Fitting an antibody to a charged face of an enterococcal Ig domain

This site mixes acidic and basic side chains with exposed aromatic and aliphatic ones. A binder has to cover the nonpolar surface while finding partners for the polar groups it pulls away from water. The target is a bacterial Ig domain-containing protein from Enterococcus, possibly just one domain of it.

Target sequence: MKYKRNIKMKEYTLGKDTHVSGELLGDIKTIRLEVDGELKRGSTLEFTDKTAFNYYAIDKIKNKHSKVYMVAFDDNDQYVLKRRVKIK

Starting antibody Fv: VH: EVKLVESGGGLVQPGGSLTLSCATSGFDFDEKSMYWVRQTPEKRLEWVAYISDDGDLKYYSDAVKGRFTISRDNAKNTLFLQMSRLKSEDTAVYYCARKEGDPLEYWGQGTSVTVSS VL: DVVMTQTPLSLPVSLGDQASISCRSSQSEDEDDEPSSVHWYLQKPGQSPKLLIYKTHKRASGVPDRFSGSGSGTDFTLKISRVEAEDLGVYFCSQESPFGKYTFGGGTKLEIK

The predicted pose of the binder on its target:
């Protein structure tokens, strides 16, 4: 069964975690972090219907008040969806 | 101080080509997405193109897709807009711009492009 | 595509008047737990646009408190409580769609009666 496109993530603990981790569901080629409106460097993935990811984020998430999203793109570099990263 | 300075505008015939430059200073250019926005003679503002900080992600308005190419040289802190197959409706003042958070807070002075026979 | 409809196109005022400018989006600009990404710019004669209000209601640095923004859904408003000469020019609203795509309103010229 093909998964509907989604992003599932663990909470990110500032000062403890170095990566945002979770699973990508459906046909997602790349992910990028968006921090306070600014889209950051991407990570290219091998397509599967379900893919674990571990995105290095410590140099990008610098305070607990930042508005942070994980953003997904398809194999044509088109925006698919984004999910808020919970920061504690 | 953040500074954005556009150049390269001019008069060009329909079907012609022109490359705009935007010299930047006062911020870490290689960490910021960049934008081109144009203002028509009717004073309407139109988004033209977007480029990510690493240059790998580029988006264009439908009006320019296939004819314009946005690019950047992060070593020289310079943004470019290569324009080809120019039409009269491309006549505008072209601004480079940068977000601060969500809005486009920083704009250059603009460079004028006129497409006329 | 999103359309931002700005009214009025021209707004003649006397100095000291209250002014109100409307911007309507063709789609809801509501965001979960965030103010809408609707921004306002002022372009004075001979200058590039300058940010005035962002995220519906937040004033950019150096913007006087006589400027206020409000709205939700499709309807957004910029108000100036007491117009001063330095406020004259063209006002633009804008919205941002994911990603990098901005749509601007058609502009409202604030001018002296």
């Amino acid at each position: 069964m093909k998964y509907k496109r989604n992003i599932k993530m663990k909470e990110y603990t500032l000062g403890k975690d170095t990566h945002v981790s979770g699973e990508l569901l459906g046909d997602i080629k790349t992910i990028r972090l968006e921090v306070d409106g600014e889209l950051k460097r991407g990570s290219t993935l091998e397509f599967t219907d379900k893919t674990a990811f571990n995105y290095y984020a410590i140099d990008k998430i610098k305070n607990k008040h930042s508005k942070v999203y994980m953003v997904a793109f398809d194999d044509n570099d088109q925006y698919v969806l984004k999910r808020r990263v919970k920061i504690k | 101080e953040v500074k954005l300075v556009e150049s390269g505008g001019g008069l060009v015939q329909p079907g012609g080509s022109l490359t705009l430059s935007c010299a930047t200073s006062g911020f870490d250019f290689d960490e910021k997405s960049m934008y081109w926005v144009r203002q028509t003679p009717e004073k309407r503002l139109e988004w033209v193109a977007y480029i990510s900080d690493d240059g790998d992600l580029k988006y264009y308005s439908d009006a320019v897709k296939g004819r314009f190419t946005i690019s950047r040289d992060n070593a020289k802190n310079t943004l470019f807009l290569q324009m080809s197959r120019l039409k009269s409706e491309d006549t505008a003042v072209y601004y480079c711009a940068r977000k601060e958070g969500d809005p486009l807070e920083y704009w250059g002075q603009g460079t004028s492009v006129t497409v006329s026979s | 595509d999103v359309v931002m409809t700005q009214t009025p196109l021209s707004l003649p005022v006397s100095l000291g008047d209250q002014a109100s400018i409307s911007c309507r989006s063709s789609q809801s600009e509501d965001e979960d737990d965030e103010p809408s990404s609707v921004h306002w710019y002022l372009q004075k004669p001979g200058q590039s646009p300058k940010l005035l209000i962002y995220k519906t209601h937040k004033r950019a640095s150096g913007v006087p408190d006589r400027f206020s923004g409000s709205g939700s859904g499709t309807d957004f408003t910029l108000k100036i409580s007491r117009v001063e000469a330095e406020d004259l020019g063209v006002y633009f609203c804008s919205q941002e769609s994911p990603f990098g795509k901005y749509t601007f309103g058609g502009g409202t010229k604030l001018e002296i009666k």

HC and LC mark the binder's heavy and light chains, each numbered sequentially; residues without either label belong to the target. All structures and effects come from computation, not experiment. Each mutant is compared with the reference, the best design so far, which is initially the starting Fv.

Q: LC Asp32, in CDR-L1, has no persistent target contact. What does LC D32E do?

A: Predicted binding is about the same, so the reference stays. The longer acid only grazes Tyr69. Lys67 gains a salt bridge to LC Glu34 and loses one to HC Asp102, plausibly an even trade.

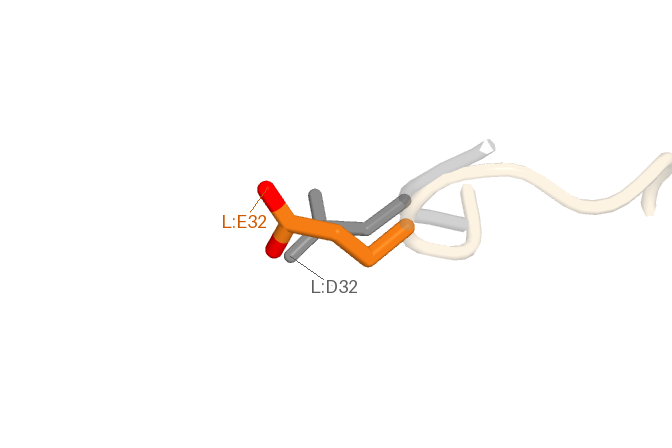
LC D32E, with the old side chain gray and the new one orange; target residues, blue in these close-ups, are too distant to appear here. The close-ups each come from a single predicted structure, whose polar contacts are dashed; the discussion ignores those that don't recur across predictions.

Q: HC Tyr59 hydrogen-bonds to the Asp77 backbone, and LC Phe99 lies against Glu34, Leu39, Val71, Phe73 and Tyr79. HC Asp56 brushes Arg32 and Asp77, and HC Gly101 brushes Asp36 and Gly37. How does HC D56N + Y59L + G101R with LC F99H fare?

A: It is a far poorer predicted binder, with no reliable pose. Leucine cannot make the hydrogen bond and histidine is more polar than phenylalanine, but neither change is isolated.

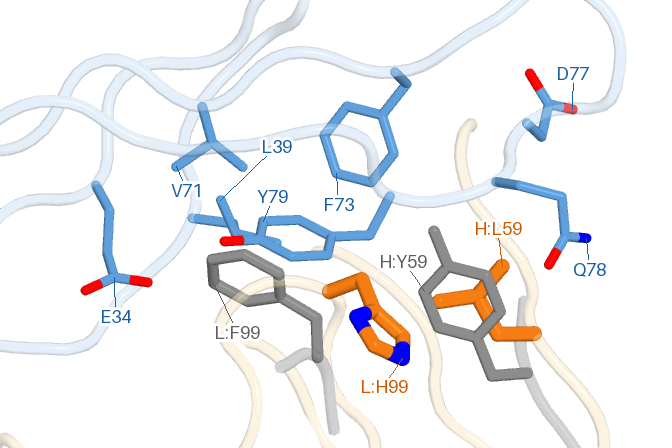
LC F99H and HC Y59L beside Leu39, Phe73, Asp77 and Tyr79.

Q: What about HC Y59F alone, at the residue bonded to the Asp77 backbone?

A: This change is expected to reduce affinity sharply, and the binding pose becomes uncertain. Only the hydroxyl is removed, which suggests that its hydrogen bond helps anchor CDR-H2.

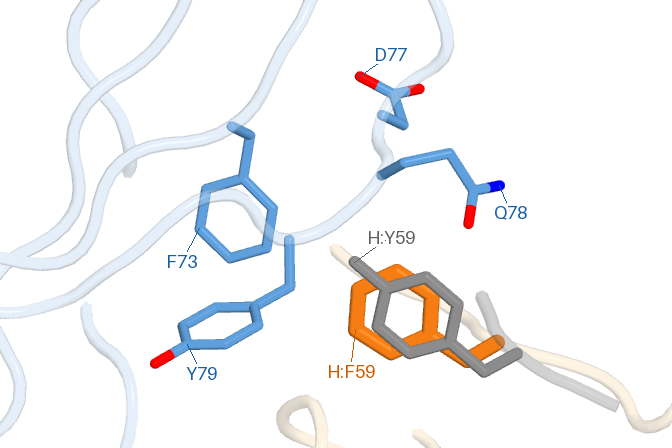
HC Y59F near Phe73, Asp77, Gln78 and Tyr79.

Q: HC Tyr50 skims Leu39, HC Asp56 skims Arg32 and Asp77, and LC Phe99 covers the nonpolar patch around Phe73. What follows from HC Y50D + D56L with LC F99W?

A: Predicted binding is much weaker, and no trustworthy pose emerges. Tryptophan may crowd the patch, or the new acid may sit badly near Leu39.

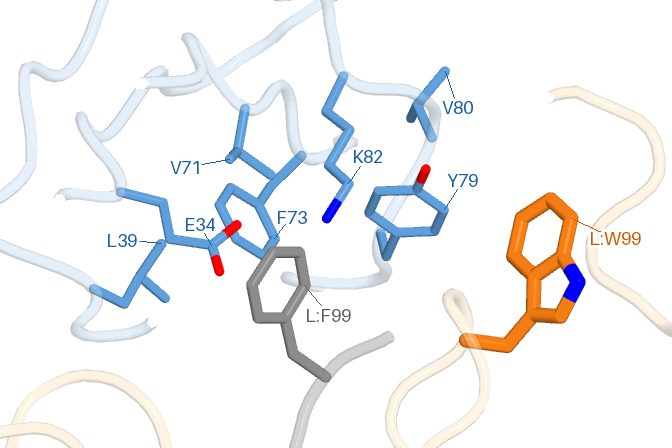
LC F99W overlaid on the reference pose, near Leu39, Val71, Phe73 and Tyr79.

Q: HC D56I + Y59N with LC F99W alters a light contact with Arg32, the bond to Asp77 and the ring on the patch. What happens?

A: The mutant is expected to be a much weaker binder and cannot be placed reliably. Asparagine can hydrogen-bond but probably lacks tyrosine's reach, though the other changes may contribute.

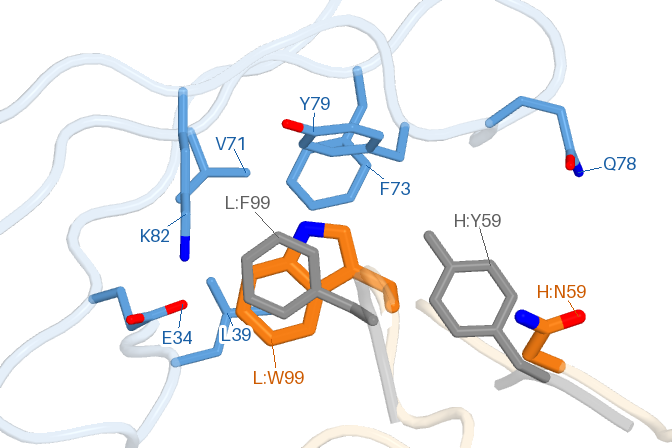
LC F99W and HC Y59N near Leu39, Phe73, Gln78 and Tyr79.

Q: LC Gly100, in CDR-L3, makes no lasting target contact. What does LC G100W bring?

A: This is a better predicted binder and becomes the reference. The indole rests against Tyr79, likely covering aromatic surface that glycine leaves bare. HC Tyr59 adds contact with Gln78 and a hydrogen bond to the Tyr79 backbone, and HC Asp54 pairs with Arg41, while LC Phe99 loses touch with Glu34.

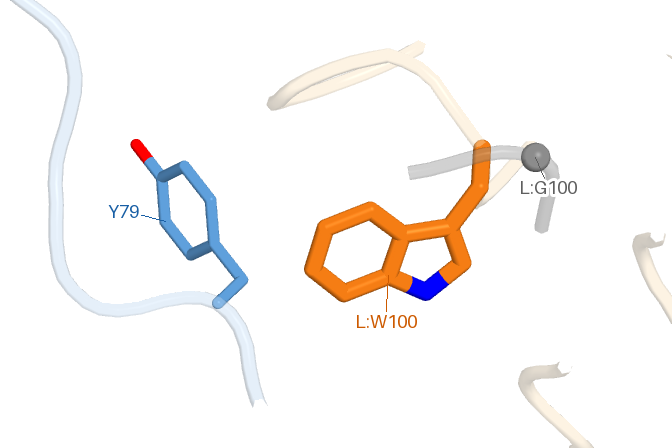
LC G100W next to Tyr79.

Q: LC Pro98 leans on Tyr79 and makes a backbone hydrogen bond to Lys82. How does LC P98R compare?

A: Predicted binding is far weaker. Arginine still meets Tyr79, and LC Glu34 gains a hydrogen bond to Tyr69, but the Lys82 bond disappears. So do the salt bridges from HC Asp54 to Arg41 and HC Asp102 to Lys67, suggesting a wider shift in this background.

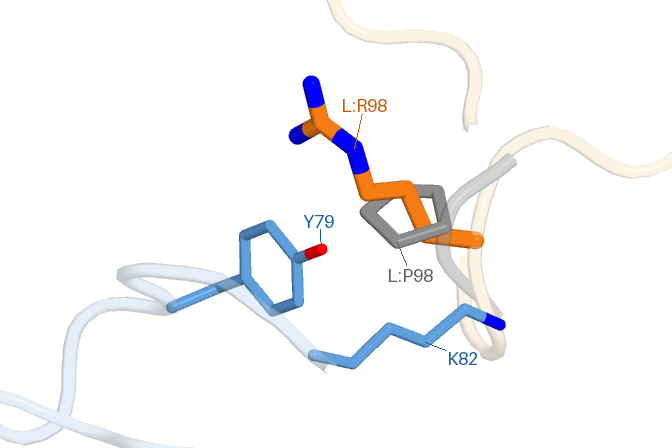
LC P98R beside Tyr79 and Lys82.

Q: HC Ser33 has a backbone hydrogen bond to Glu38, HC Tyr59 bonds to the Asp77 and Tyr79 backbones, and LC Phe99 contacts Leu39, Phe73 and Tyr79. What comes of HC S33D + Y59H with LC F99L?

A: The set is expected to reduce affinity greatly, leaving the pose in doubt. Aspartate could repel Glu38, and both other replacements are smaller than the aromatics they displace.

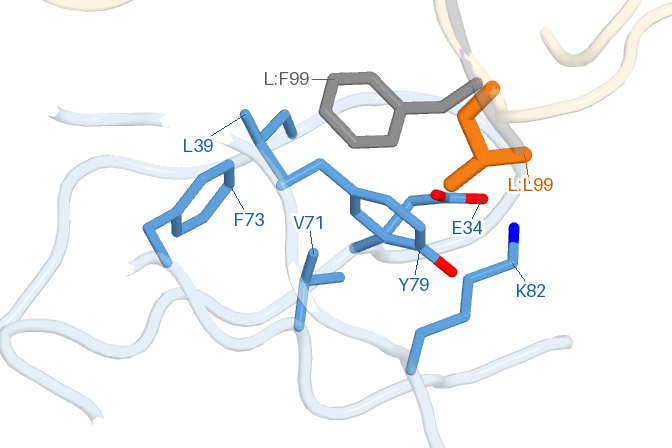
LC F99L overlaid on the reference pose, near Leu39, Phe73 and Tyr79.

Q: HC Asp30 bonds through its backbone to Arg41, and HC Lys99 bonds to the Gly37 backbone. HC Asp102 pairs with Lys67 close to the like-charged Glu34, while LC Glu31 grazes Lys67 and Tyr69. What of HC D30E + K99T + D102N with LC E31I?

A: A much poorer predicted binder results, without a dependable pose. Threonine is probably too short to reach Gly37, and two acids near Lys67 vanish at the same time.

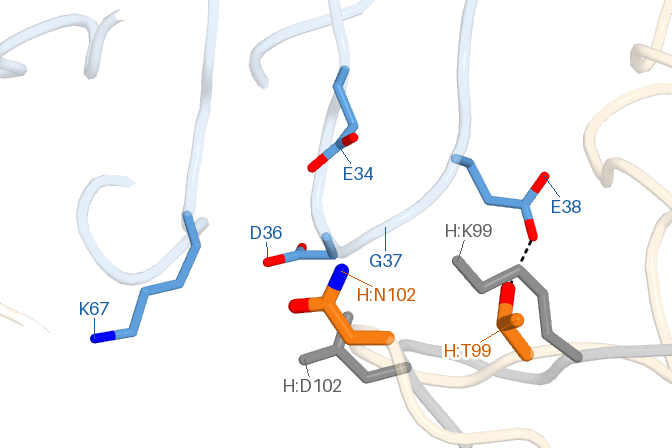
HC D102N + K99T near Glu34, Gly37, Glu38 and Lys67.

Q: HC Asp53 lies against Arg41 and forms a salt bridge with it, while HC Ser33 and HC Tyr59 hold Glu38 and the Asp77 loop. How does HC S33Y + D53A + Y59G do?

A: Predicted binding is far weaker, with no convincing pose. Losing the tyrosine at HC 59 could suffice, and a ring at HC 33 may crowd Glu38.

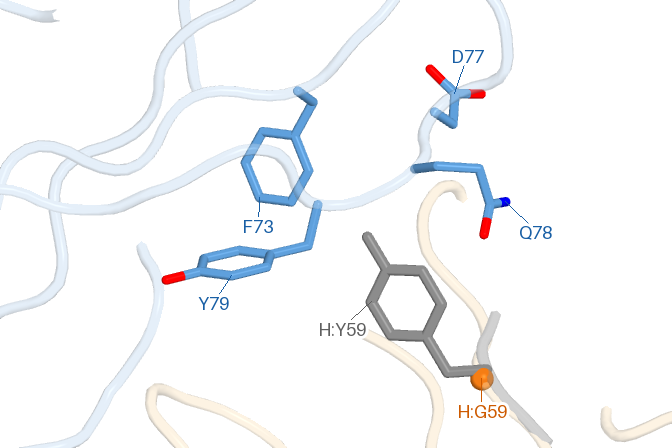
HC Y59G overlaid on the reference pose, near Asp77, Gln78 and Tyr79.

Q: HC Ser52 and HC Asp56 lightly touch Arg32, and HC Tyr59 bonds to the Asp77 loop. What is the effect of HC S52T + D56N + Y59W?

A: This mutant is expected to be a far weaker binder, and its placement is unresolved. Tryptophan's donor sits differently from a tyrosine hydroxyl, a plausible but unisolated cause.

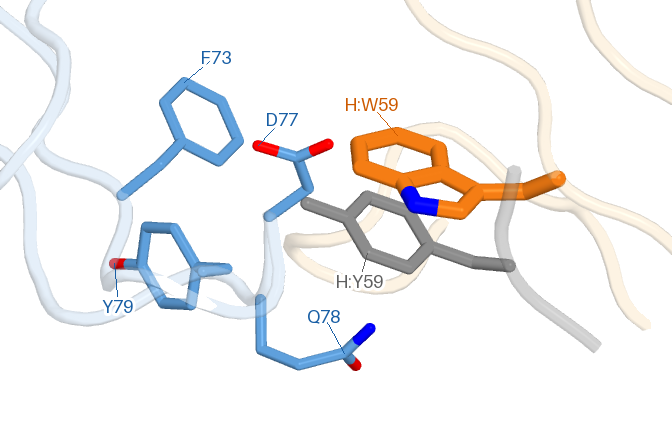
HC Y59W near Phe73, Asp77, Gln78 and Tyr79.

Q: The backbones of HC Asp30 and HC Ser33 bond to Arg41 and Glu38, HC Asp56 brushes Arg32, and LC Trp100 covers Tyr79. What about HC D30H + S33W + D56I with LC W100F?

A: Together they are expected to reduce affinity heavily, and no pose is credible. Bulk at HC 33 is again a suspect, although the smaller ring at LC 100 may also matter.

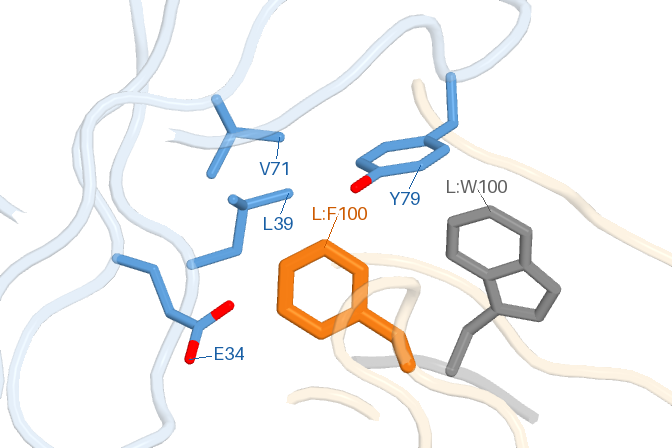
LC W100F overlaid on the reference pose, near Leu39, Val71 and Tyr79.

Q: LC Asp32 now just reaches Arg84. What does LC D32Y do?

A: Predicted binding is much weaker, and the pose is uncertain. So faint a contact hardly explains this; perhaps the loop needs an acid facing this basic edge.

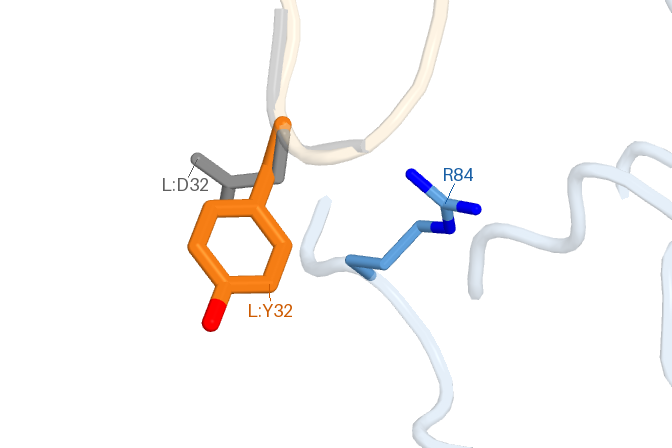
LC D32Y overlaid on the reference pose, near Arg84.

Q: HC Asp53 pairs with Arg41, HC Leu57 nestles against Arg32, Phe73 and Asp77, and HC Lys99 bonds to Gly37. How does HC D53S + L57Y + K99W fare?

A: It is a far poorer predicted binder that finds no settled pose. Tyrosine may overfill the leucine's space, and tryptophan lacks lysine's flexible, charged donor.

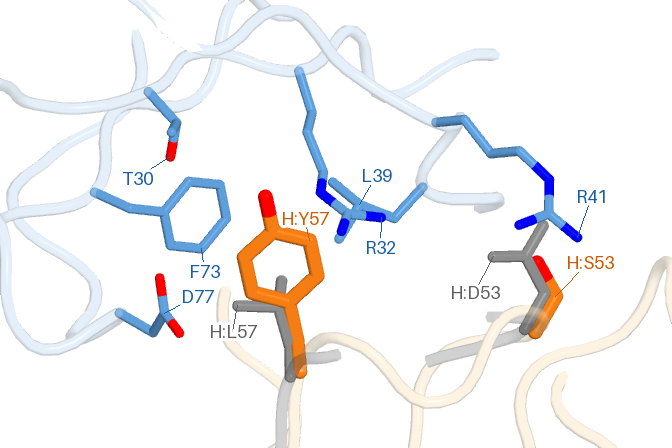
HC L57Y + D53S overlaid on the reference pose, near Arg32, Arg41 and Phe73.

Q: HC Lys32 skims Glu38, HC Asp53 pairs with Arg41, and LC Pro98 contacts Tyr79 and Lys82. What results from HC K32R + D53S with LC P98R?

A: Predicted binding is stronger, and this mutant becomes the reference. HC Arg32 still only skims Glu38, HC Ser53 grazes Leu39, and LC Arg98 lies against Tyr79. Arg41 loses its salt bridges and its bond to HC Asp30, resting against HC Asp54 instead, and HC Tyr59 leaves Gln78. These contacts do not explain the gain. Since LC P98R alone is strongly unfavorable, its effect appears to depend on the accompanying changes.

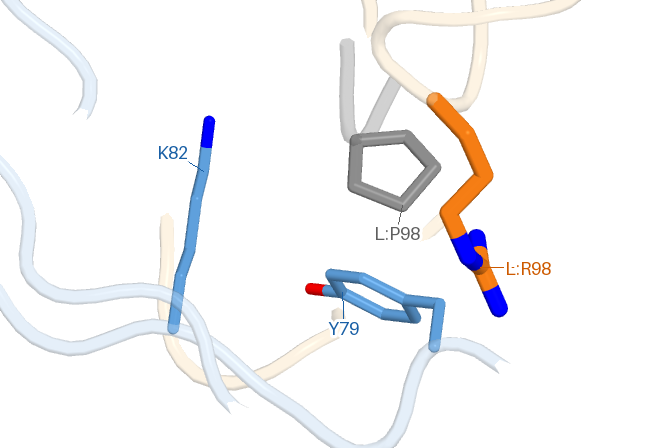
LC P98R next to Tyr79 and Lys82.

Q: In this reference, HC Asp102, LC Asp32, LC Lys58 and LC Ser97 all lack persistent target contacts. What does HC D102T with LC D32E + K58N + S97Q do?

A: The combination is expected to enhance affinity and is kept. Of the new residues, only LC Glu32 engages the target, hydrogen-bonding to the Arg84 backbone. Its extra reach may help here, but LC D32E alone makes little difference in the starting Fv, so it cannot take sole credit.

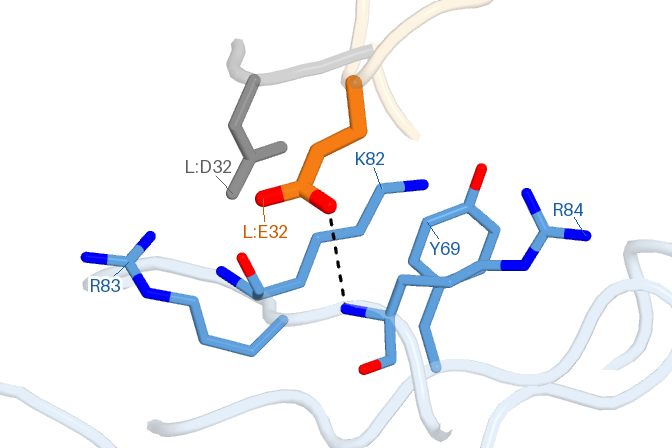
LC D32E near Tyr69, Lys82, Arg83 and Arg84, with the earlier binder overlaid on the new pose.

This last mutant is the best overall, a far better predicted binder than the start, with a confidently modelled interface. It carries HC K32R + D53S + D102T and LC D32E + K58N + S97Q + P98R + G100W.

Final sequence: VH: EVKLVESGGGLVQPGGSLTLSCATSGFDFDERSMYWVRQTPEKRLEWVAYISSDGDLKYYSDAVKGRFTISRDNAKNTLFLQMSRLKSEDTAVYYCARKEGTPLEYWGQGTSVTVSS VL: DVVMTQTPLSLPVSLGDQASISCRSSQSEDEEDEPSSVHWYLQKPGQSPKLLIYKTHNRASGVPDRFSGSGSGTDFTLKISRVEAEDLGVYFCSQEQRFWKYTFGGGTKLEIK

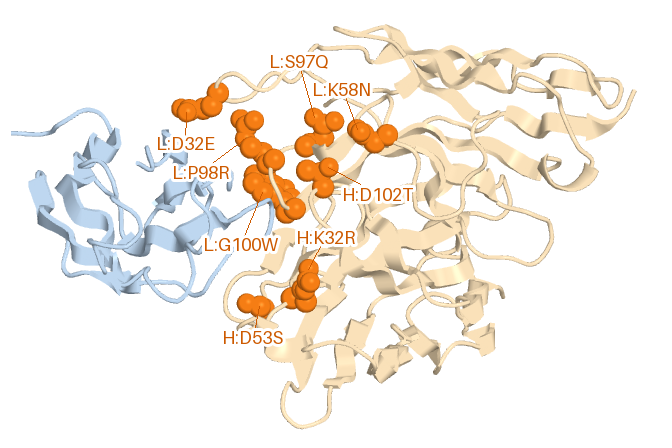
The final complex, with the target pale blue, the binder pale orange and side chains that differ from the start as orange spheres.

The predictions favor a nonpolar core surrounded by well-placed hydrogen bonds. The clearest evidence supports tryptophan at LC 100 against Tyr79, and tyrosine at HC 59 with its hydroxyl available to the Asp77 and Tyr79 backbones. Phenylalanine at LC 99 and leucine at HC 57 complete the core around Leu39 and Phe73. Small, polar HC Ser33 meets Glu38, and long HC Lys99 reaches the Gly37 backbone. These last four are replaced only in combinations, so their individual importance is less certain.

At the rim, the predictions favor acids facing basic residues: HC Asp54 at Arg32, LC Glu34 at Lys67 and LC Glu32 near Arg84, although the salt bridges to Arg41 appear dispensable. They argue against removing the HC Tyr59 hydroxyl, putting tyrosine at LC 32 or introducing LC Arg98 on its own, and more tentatively against bulk or negative charge at HC 33 and a different side chain at LC 99.